Designing a minibinder against a bacterial DUF4433 domain-containing protein

The target is a bacterial DUF4433 domain-containing protein.

Target sequence: MGALFHISDDPAIARFEPRMADGGVPLVWAIDAAHVAHYLLPRDCPRVCFRAGPAATPEDRARLIGPTAARAVVAIEAAWLARAASATLYCYTMPPEGFALRDEVAGYYVSALPAVPLAVRRIDDALAELLGHGVELRVTPSLWPLCDAVAASSLDFSCIRMRNAQPRGEGLGA

Starting binder sequence: MTLLERLIAEFGSPKAAMEQIKKLGKQLLTSKEIKELLRDVKESDNPEAKRVFEENPDSIIDPTPD

Backbone model:
Amino acid sequence: MGALFHISDDPAIARFEPRMADGGVPLVWAIDAAHVAHYLLPRDCPRVCFRAGPAATPEDRARLIGPTAARAVVAIEAAWLARAASATLYCYTMPPEGFALRDEVAGYYVSALPAVPLAVRRIDDALAELLGHGVELRVTPSLWPLCDAVAASSLDFSCIRMRNAQPRGEGLGA
Amino acid sequence: MTLLERLIAEFGSPKAAMEQIKKLGKQLLTSKEIKELLRDVKESDNPEAKRVFEENPDSIIDPTPD
Repeated sequence: MGALFHISDDPAIARFEPRMADGGVPLVWAIDAAHVAHYLLPRDCPRVCFRAGPAATPEDRARLIGPTAARAVVAIEAAWLARAASATLYCYTMPPEGFALRDEVAGYYVSALPAVPLAVRRIDDALAELLGHGVELRVTPSLWPLCDAVAASSLDFSCIRMRNAQPRGEGLGA
Repeated sequence: MTLLERLIAEFGSPKAAMEQIKKLGKQLLTSKEIKELLRDVKESDNPEAKRVFEENPDSIIDPTPD
């Protein structure tokens, strides 16, 4: 297991407590290094993240990713660009104890144990750091057309905070 | 048994399964399972399942907030 992280806008988290979703198991969540860039955005910013995984077809790679040197694409809506550019975030390095892989494609790890972070680092320019991970930032008027196309494709994807995205247009379903 | 059929069997009905997806989110479904479920719904011949799930595509694609 490589290094694990938790990105937050809170500078002073001394201990991560397992939190329960309604009806779920209380868990602490962490993200691996390969996917941490998905979280280098304001907490509520909707985003669609995708990359060519092992199952990706050449057609889907060309159609949705295109000719780019980037290892992944992170797409946000134009309405969020200014907030994303000005965000201050904190990267907590998480202890490995108790964490198990939950979602290989999205890079999520979970623990039922409280976690004391090993370190915290302030990030003053989250977009610069996101780009420094070798990902491409796309800014689009509305995420749902892209989200639907990626979800139906052979690409690996993670959609985050989509409830905050511009509403779907008429006639576009999953 | 498809993933859709397993969720319906586990929770008792398409509506109950959708309610659990909304509650549990990413604790219940991985990224691969989200894709599988979207495909299962499209290909299903169960009219109740299609109605419930096709009326809630947002809840499938991005189940519950962090």

All structures and binding effects described here are computed predictions, and none has been measured in the laboratory.

T30H, in a binder loop, is predicted to disfavor binding relative to the starting design. Thr30 only grazes the target's Arg102 and Asp103, whereas histidine rests against Arg102 and hydrogen bonds to it. Elsewhere, however, the binder's Lys26 loses its hydrogen bond to the backbone of target Cys159, and its Lys35 comes off target Ala151. The local gain may not pay for these losses, and the starting sequence remains the working design.

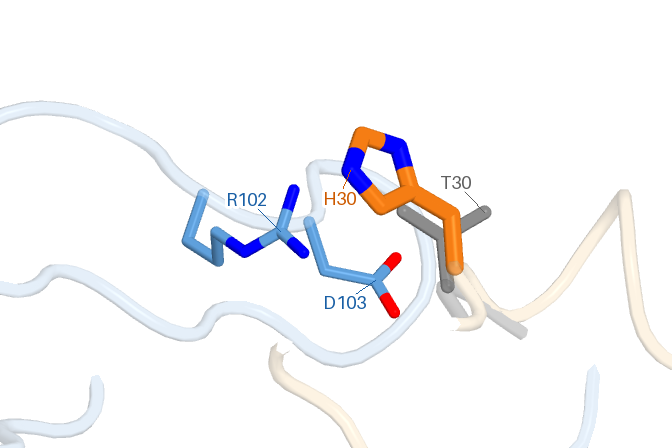
T30H beside target Arg102 and Asp103, with the old side chain in gray, the new one in orange and target residues in blue. These views use one predicted model apiece and draw its polar contacts as dashes; the discussion ignores those that don't recur across predictions.

The K23I+L28M+D58Q variant should bind less tightly than the working design. Ile23, in the binder's second helix, settles against target Asp22, while Met28 stays as peripheral as the leucine it replaces. In the fourth helix, neutral Gln58 keeps the contact with target Trp144 and adds Met162 and Arg163, but gives up the aspartate's salt bridge to Arg168. Binder Lys26 again loses its bond to target Cys159. No single substitution can be blamed, and all are dropped.

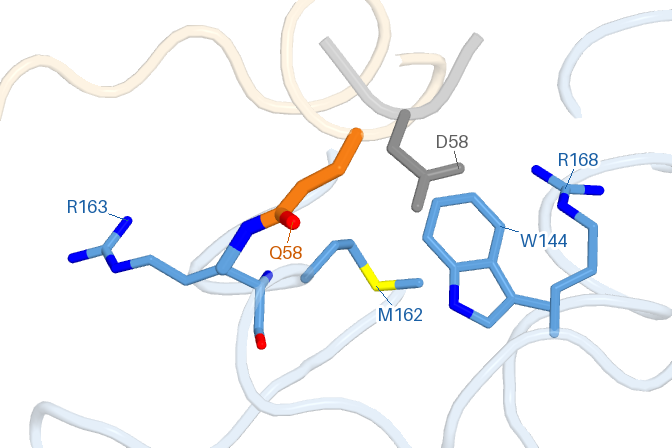
D58Q with target Trp144, Met162, Arg163 and Arg168.

The computed binding call for L24K+K26E+L28D is a large loss. The binder's Lys26 lies against target Trp29 and Tyr108 and hydrogen bonds to Arg102, Tyr108 and Cys159; glutamate keeps only a glancing contact with Arg102. Binder Asp28 picks up a backbone hydrogen bond to that arginine, and Lys24 has little contact with the target. Replacing a well-anchored positive side chain with a shorter, negative one is the likeliest cause, although this variant does not isolate it.

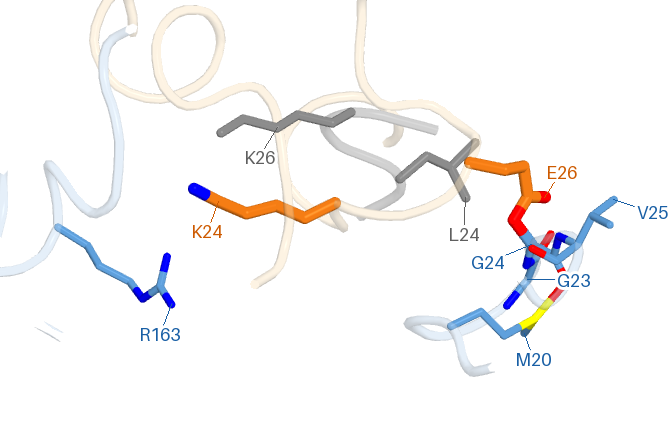
K26E and L24K, with the old binder laid onto the new pose, near target Met20, Gly23, Gly24, Val25 and Arg163.

P57K likely makes the binder a tighter one than the working design. Pro57, in the fourth helix, makes only a faint contact with target Arg168, and the lysine an equally faint one with Asp148, while binder Lys35 comes off target Ala151. These contacts do little to explain the gain. A positive charge near Asp148 may help, as may relieving the helix of a proline. P57K joins the working design.

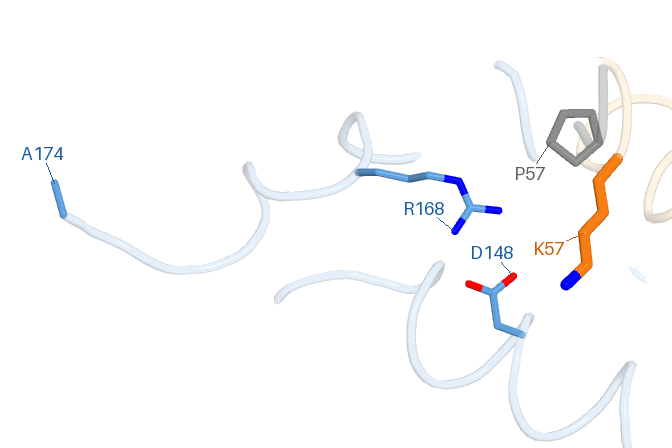
P57K with target Asp148, Arg168 and Ala174.

If D66E is made, binding is likely to be comparable. Asp66, the binder's C-terminal residue, forms salt bridges with target Arg161 and Arg163, while the longer glutamate holds no lasting contact. That the bridges can go without cost suggests that charge pairs on an exposed chain end are worth little here. Asp66 stays.

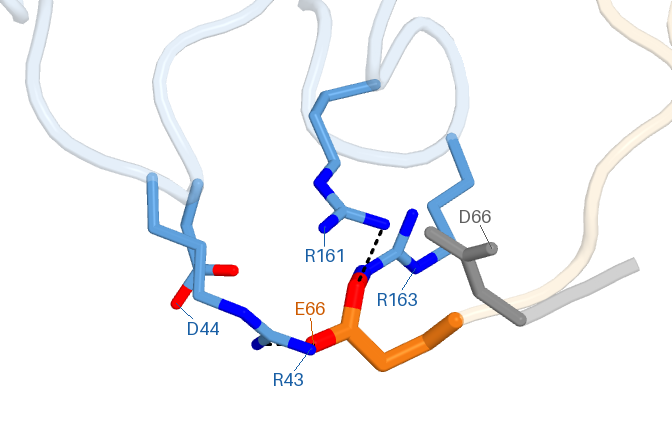
D66E with target Arg43, Asp44, Arg161 and Arg163.

With K26R in place, predicted binding rises. Arginine keeps this binder loop's hydrogen bonds to target Arg102 and the Cys159 backbone. It gives up the lysine's hydrogen bond to Tyr108 but lies against both Tyr108 and Trp29, the latter a contact that lysine lacks in the working design. The flat guanidinium group plausibly suits these aromatic rings while preserving the positive charge. Binder Asp66 loses its salt bridge to target Arg163, but K26R is carried forward.

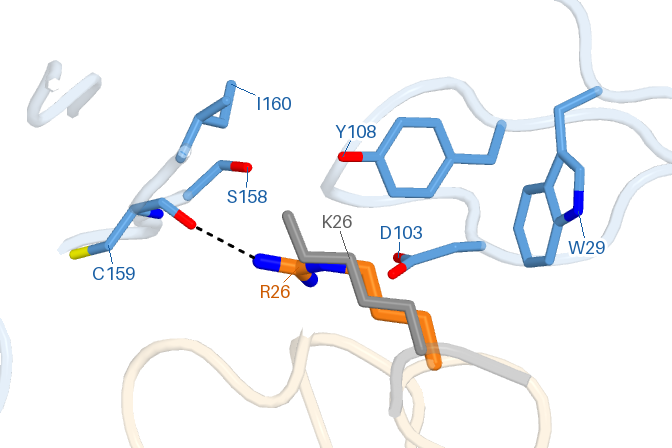
K26R among target Trp29, Asp103, Tyr108, Ser158, Cys159 and Ile160.

D66N is predicted to have a neutral influence on binding. The binder's Asp66 now reaches target Arg163 through a backbone hydrogen bond, and asparagine also hydrogen bonds to that residue. The negative side chain therefore seems dispensable, and the working design is unchanged.

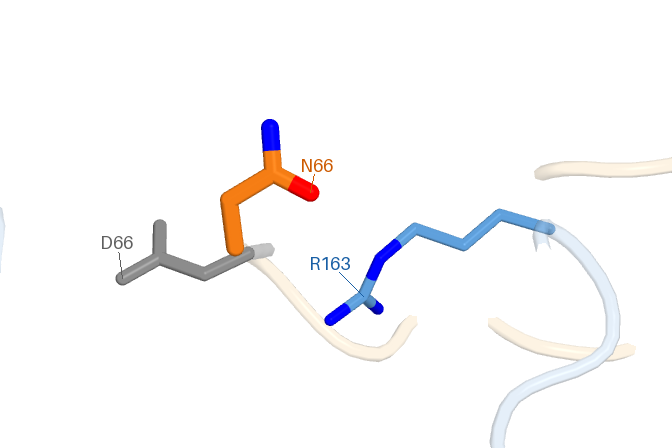
D66N beside target Arg163.

The R26G+S31K+K35M variant should bind far less tightly than the working design. Gly26 retains the backbone hydrogen bond to target Arg102 but has no side chain to reach Trp29, Tyr108 or Cys159. In the binder's third helix, Lys31 spreads toward target Tyr108 and bonds to the Cys159 backbone, but forfeits the serine's side-chain hydrogen bond to Asp103. Met35 touches target Asp156 and Phe157 yet cannot replace the lysine's bonds to the backbone of Ser154 and Leu155. The added packing appears to be a poor substitute, though the cost cannot be divided among the substitutions.

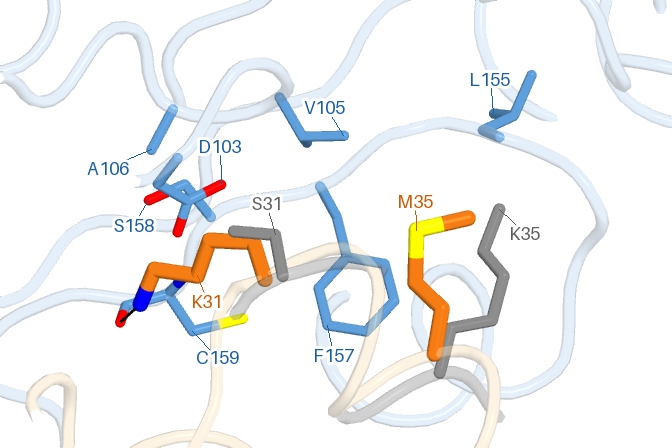
S31K and K35M with target Asp103, Val105, Ala106, Leu155, Phe157, Ser158 and Cys159.

The computed binding call for P14A is no change. Neither proline nor alanine at this position in the binder's second helix makes a steady contact with the target, which fits the outcome. Pro14 is retained.

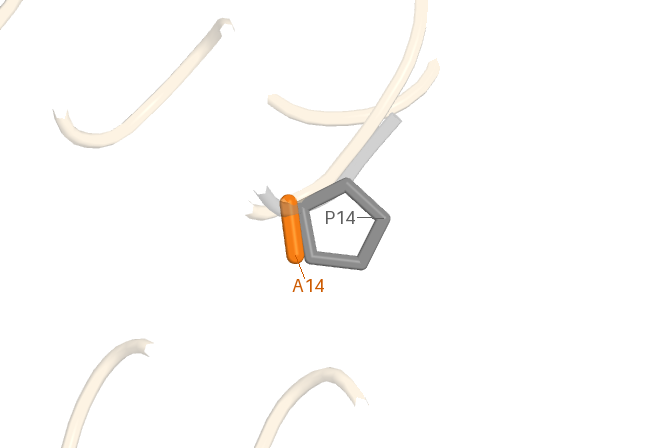
P14A, with no target residue close enough to be drawn.

S31R+K35N+D66E likely makes the binder a much looser one. Arg31 reaches target Phe157 but loses the serine's side-chain bond to Asp103. Asn35 still touches Phe157, yet no longer bonds to the backbone of Ser154 and Leu155, probably because it is too short. Glu66 sits only loosely near the target. Binder Arg26 swaps its bond to target Cys159 for one to Tyr108, and binder Ile34 leaves Phe157. Since D66E alone was neutral in an earlier working design, suspicion falls on positions 31 and 35.

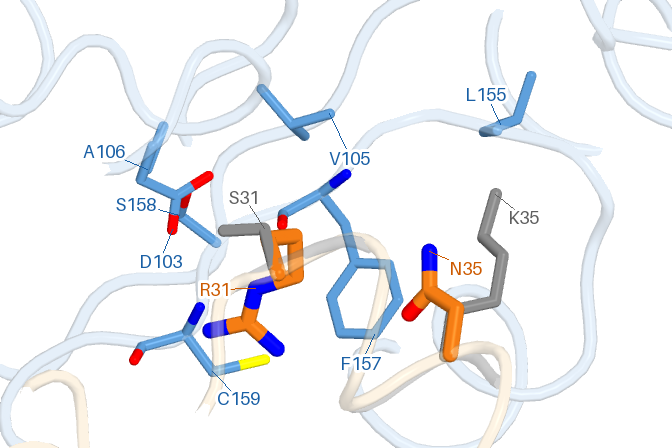
S31R and K35N with target Asp103, Val105, Ala106, Leu155, Phe157, Ser158 and Cys159.

If D58V is made, binding is likely to be about the same. Valine loses the salt bridge to target Arg168, but stays on Trp144 and adds Met162 and Arg163. The binder's Thr64 and Asp66 also gain contacts with Arg163. These gains may offset the lost charge pair, so the bridge does not look essential. The working design keeps Asp58.

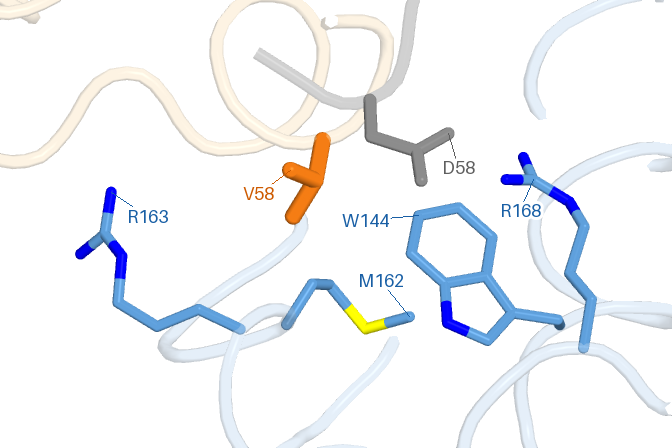
D58V with target Trp144, Met162, Arg163 and Arg168.

With Q27F in place, predicted binding falls. The binder's Gln27 lies against target Gly24, Val25, Leu27 and Trp29, and hydrogen bonds to the Val25 backbone. Phenylalanine keeps Leu27, Trp29 and the backbone bond to Arg102, and reaches Arg19 and Met20, but its ring cannot hydrogen bond to Val25. Leaving that backbone group without its partner may cost more than the new packing returns.

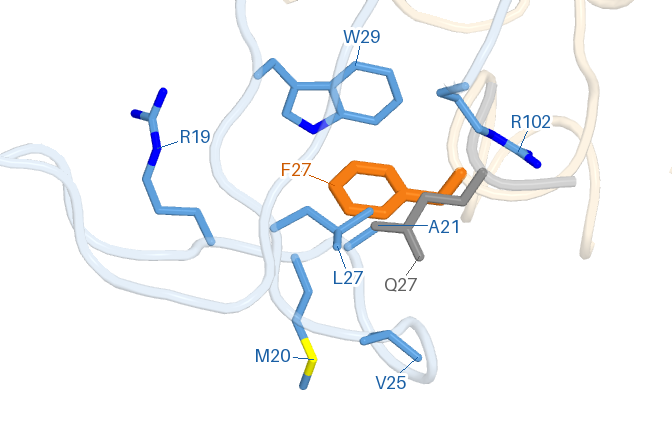
Q27F with target Arg19, Met20, Ala21, Val25, Leu27, Trp29 and Arg102.

L24N+D58E+D62E is predicted to disfavor binding. Asn24 turns a packing contact with target Gly23 into a hydrogen bond to its backbone, and Glu58 reproduces the aspartate's contacts with Trp144 and Arg168. Glu62 still bonds to the backbone of target Arg161 and Met162, but shifts its packing from Met162 to Arg161. Binder Arg26 loses its bond to target Cys159. The longer acid at position 62 may disturb that shared site, but the contacts change too little to identify a cause.

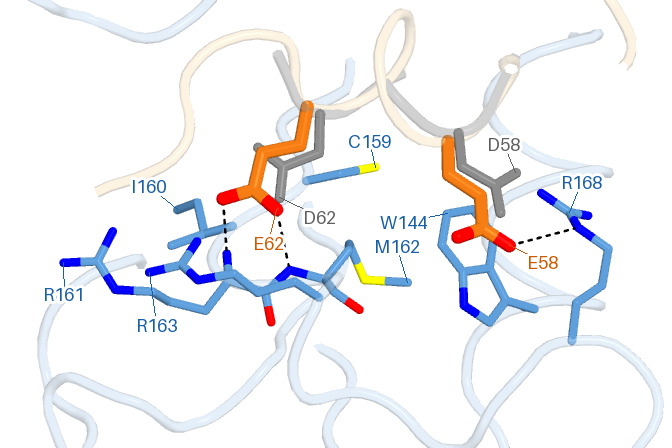
D62E and D58E with target Trp144, Cys159, Ile160, Arg161, Met162, Arg163 and Arg168.

The L38Y variant should bind much less tightly than the working design. Leu38, in the binder's third helix, only skims target Ala151 and Phe157. Tyrosine presses onto Ala151, and other binder residues lose their hold: Ile34 on Phe157, Ile61 on Ala151 and Asp62 on Cys159. The bulky ring probably crowds its neighbors, so a residue with little direct contact can still matter to the fit.

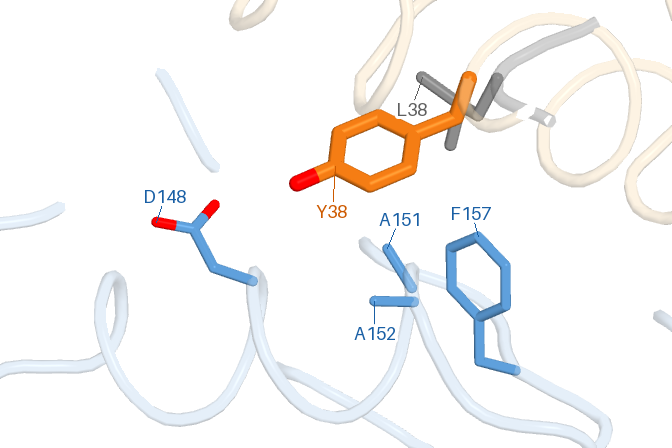
L38Y with target Asp148, Ala151, Ala152 and Phe157.

The computed binding call for Q27H is no change. Histidine gives up packing on target Gly24 and Val25, but keeps Leu27 and Trp29 and the hydrogen bonds to Val25 and Arg102. Set beside phenylalanine, this suggests that a ring is acceptable here provided it can bond to the Val25 backbone. Gln27 stays in the working design.

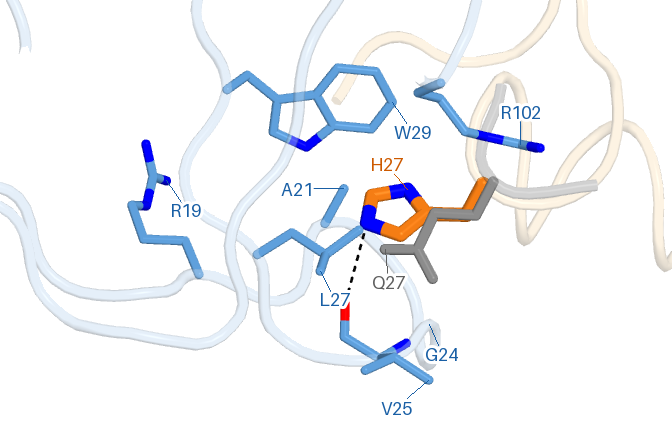
Q27H with target Arg19, Ala21, Gly24, Val25, Leu27, Trp29 and Arg102.

L38K likely makes the binder a looser one. Like tyrosine, lysine moves onto target Ala151, and binder Ile34 comes away from target Phe157. Binder Lys57 also loses a salt bridge that it makes with target Asp148 in the working design. Both replacements suggest that leucine's compact, nonpolar shape helps to seat the surrounding side chains.

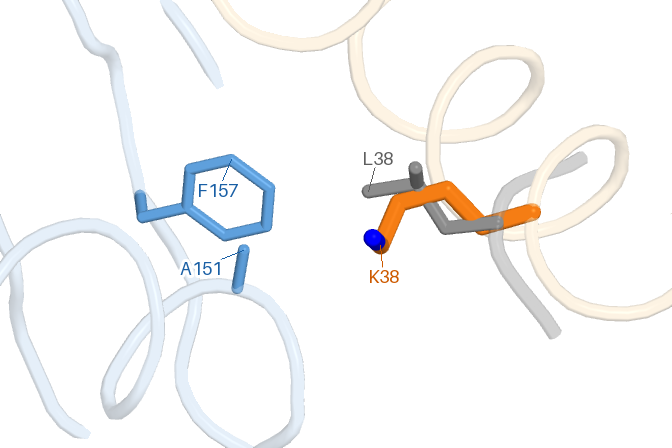
L38K beside target Ala151 and Phe157.

If T64D+P65F+D66N is made, binding is likely to be better. In the binder's tail, Pro65 hardly reaches the target, whereas phenylalanine lies against Trp144, Met162 and Arg163. Asp64 gains a backbone hydrogen bond to Arg163 as Asn66 lets one go, and binder Asp62 comes off target Ile160. Covering a largely nonpolar patch with an aromatic ring is a plausible source of the gain, and D66N alone is neutral, but Phe65 and Asp64 are not tested separately. All three substitutions are kept.

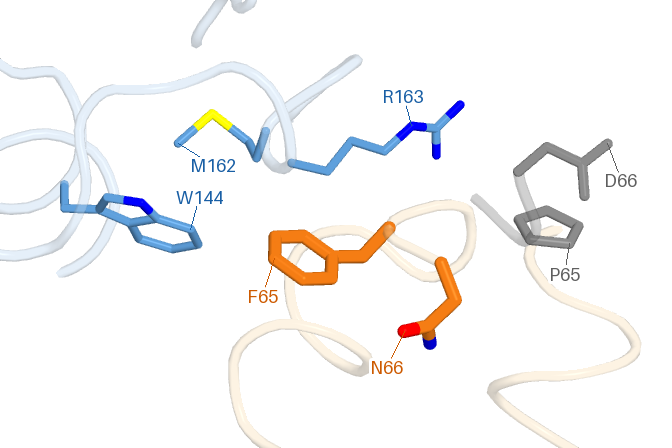
P65F and D66N, with the old binder laid onto the new pose, near target Trp144, Met162 and Arg163.

The best design overall carries K26R+P57K+T64D+P65F+D66N. It is predicted to bind far better than the starting design, and its interface is modelled with confidence.

Final binder sequence: MTLLERLIAEFGSPKAAMEQIKKLGRQLLTSKEIKELLRDVKESDNPEAKRVFEENKDSIIDPDFN

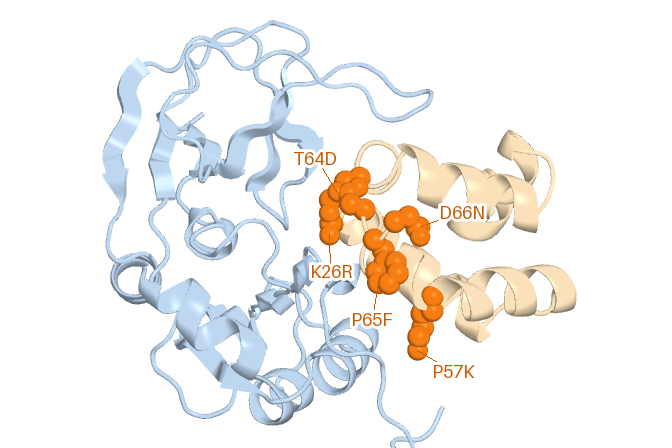
The whole final complex, with the target in pale blue, the binder in pale orange and side chains that differ from the start as orange spheres.

The predictions favor a binder that pairs nonpolar packing with hydrogen bonds to the target's backbone. Binder position 26 does best with arginine, lying against target Trp29 and Tyr108 and bonding to Cys159. Position 27 prefers a hydrogen-bond donor for target Val25, either glutamine or histidine. In the third helix, the favored set is a small polar Ser31 for target Asp103, a long Lys35 for the backbone of Ser154 and Leu155, and nonpolar Ile34 and Leu38 near Phe157.

Further along the binder, the predictions favor lysine at 57 near target Asp148, with Ile61 and Asp62 retained around target Cys159 to Met162. Phe65 over target Trp144 and Met162 is favored in company with Asp64 and Asn66. Binder position 58 accepts aspartate or valine, and positions 14 and 66 tolerate the substitutions tried.

The single substitutions to avoid are phenylalanine at 27, histidine at 30, and tyrosine or lysine at 38. Glutamate or glycine at 26, long basic residues at 31 and loss of Lys35 accompany large predicted losses, though only in combinations. Added contact tends not to pay when it displaces the hydrogen bonds and packing already in place.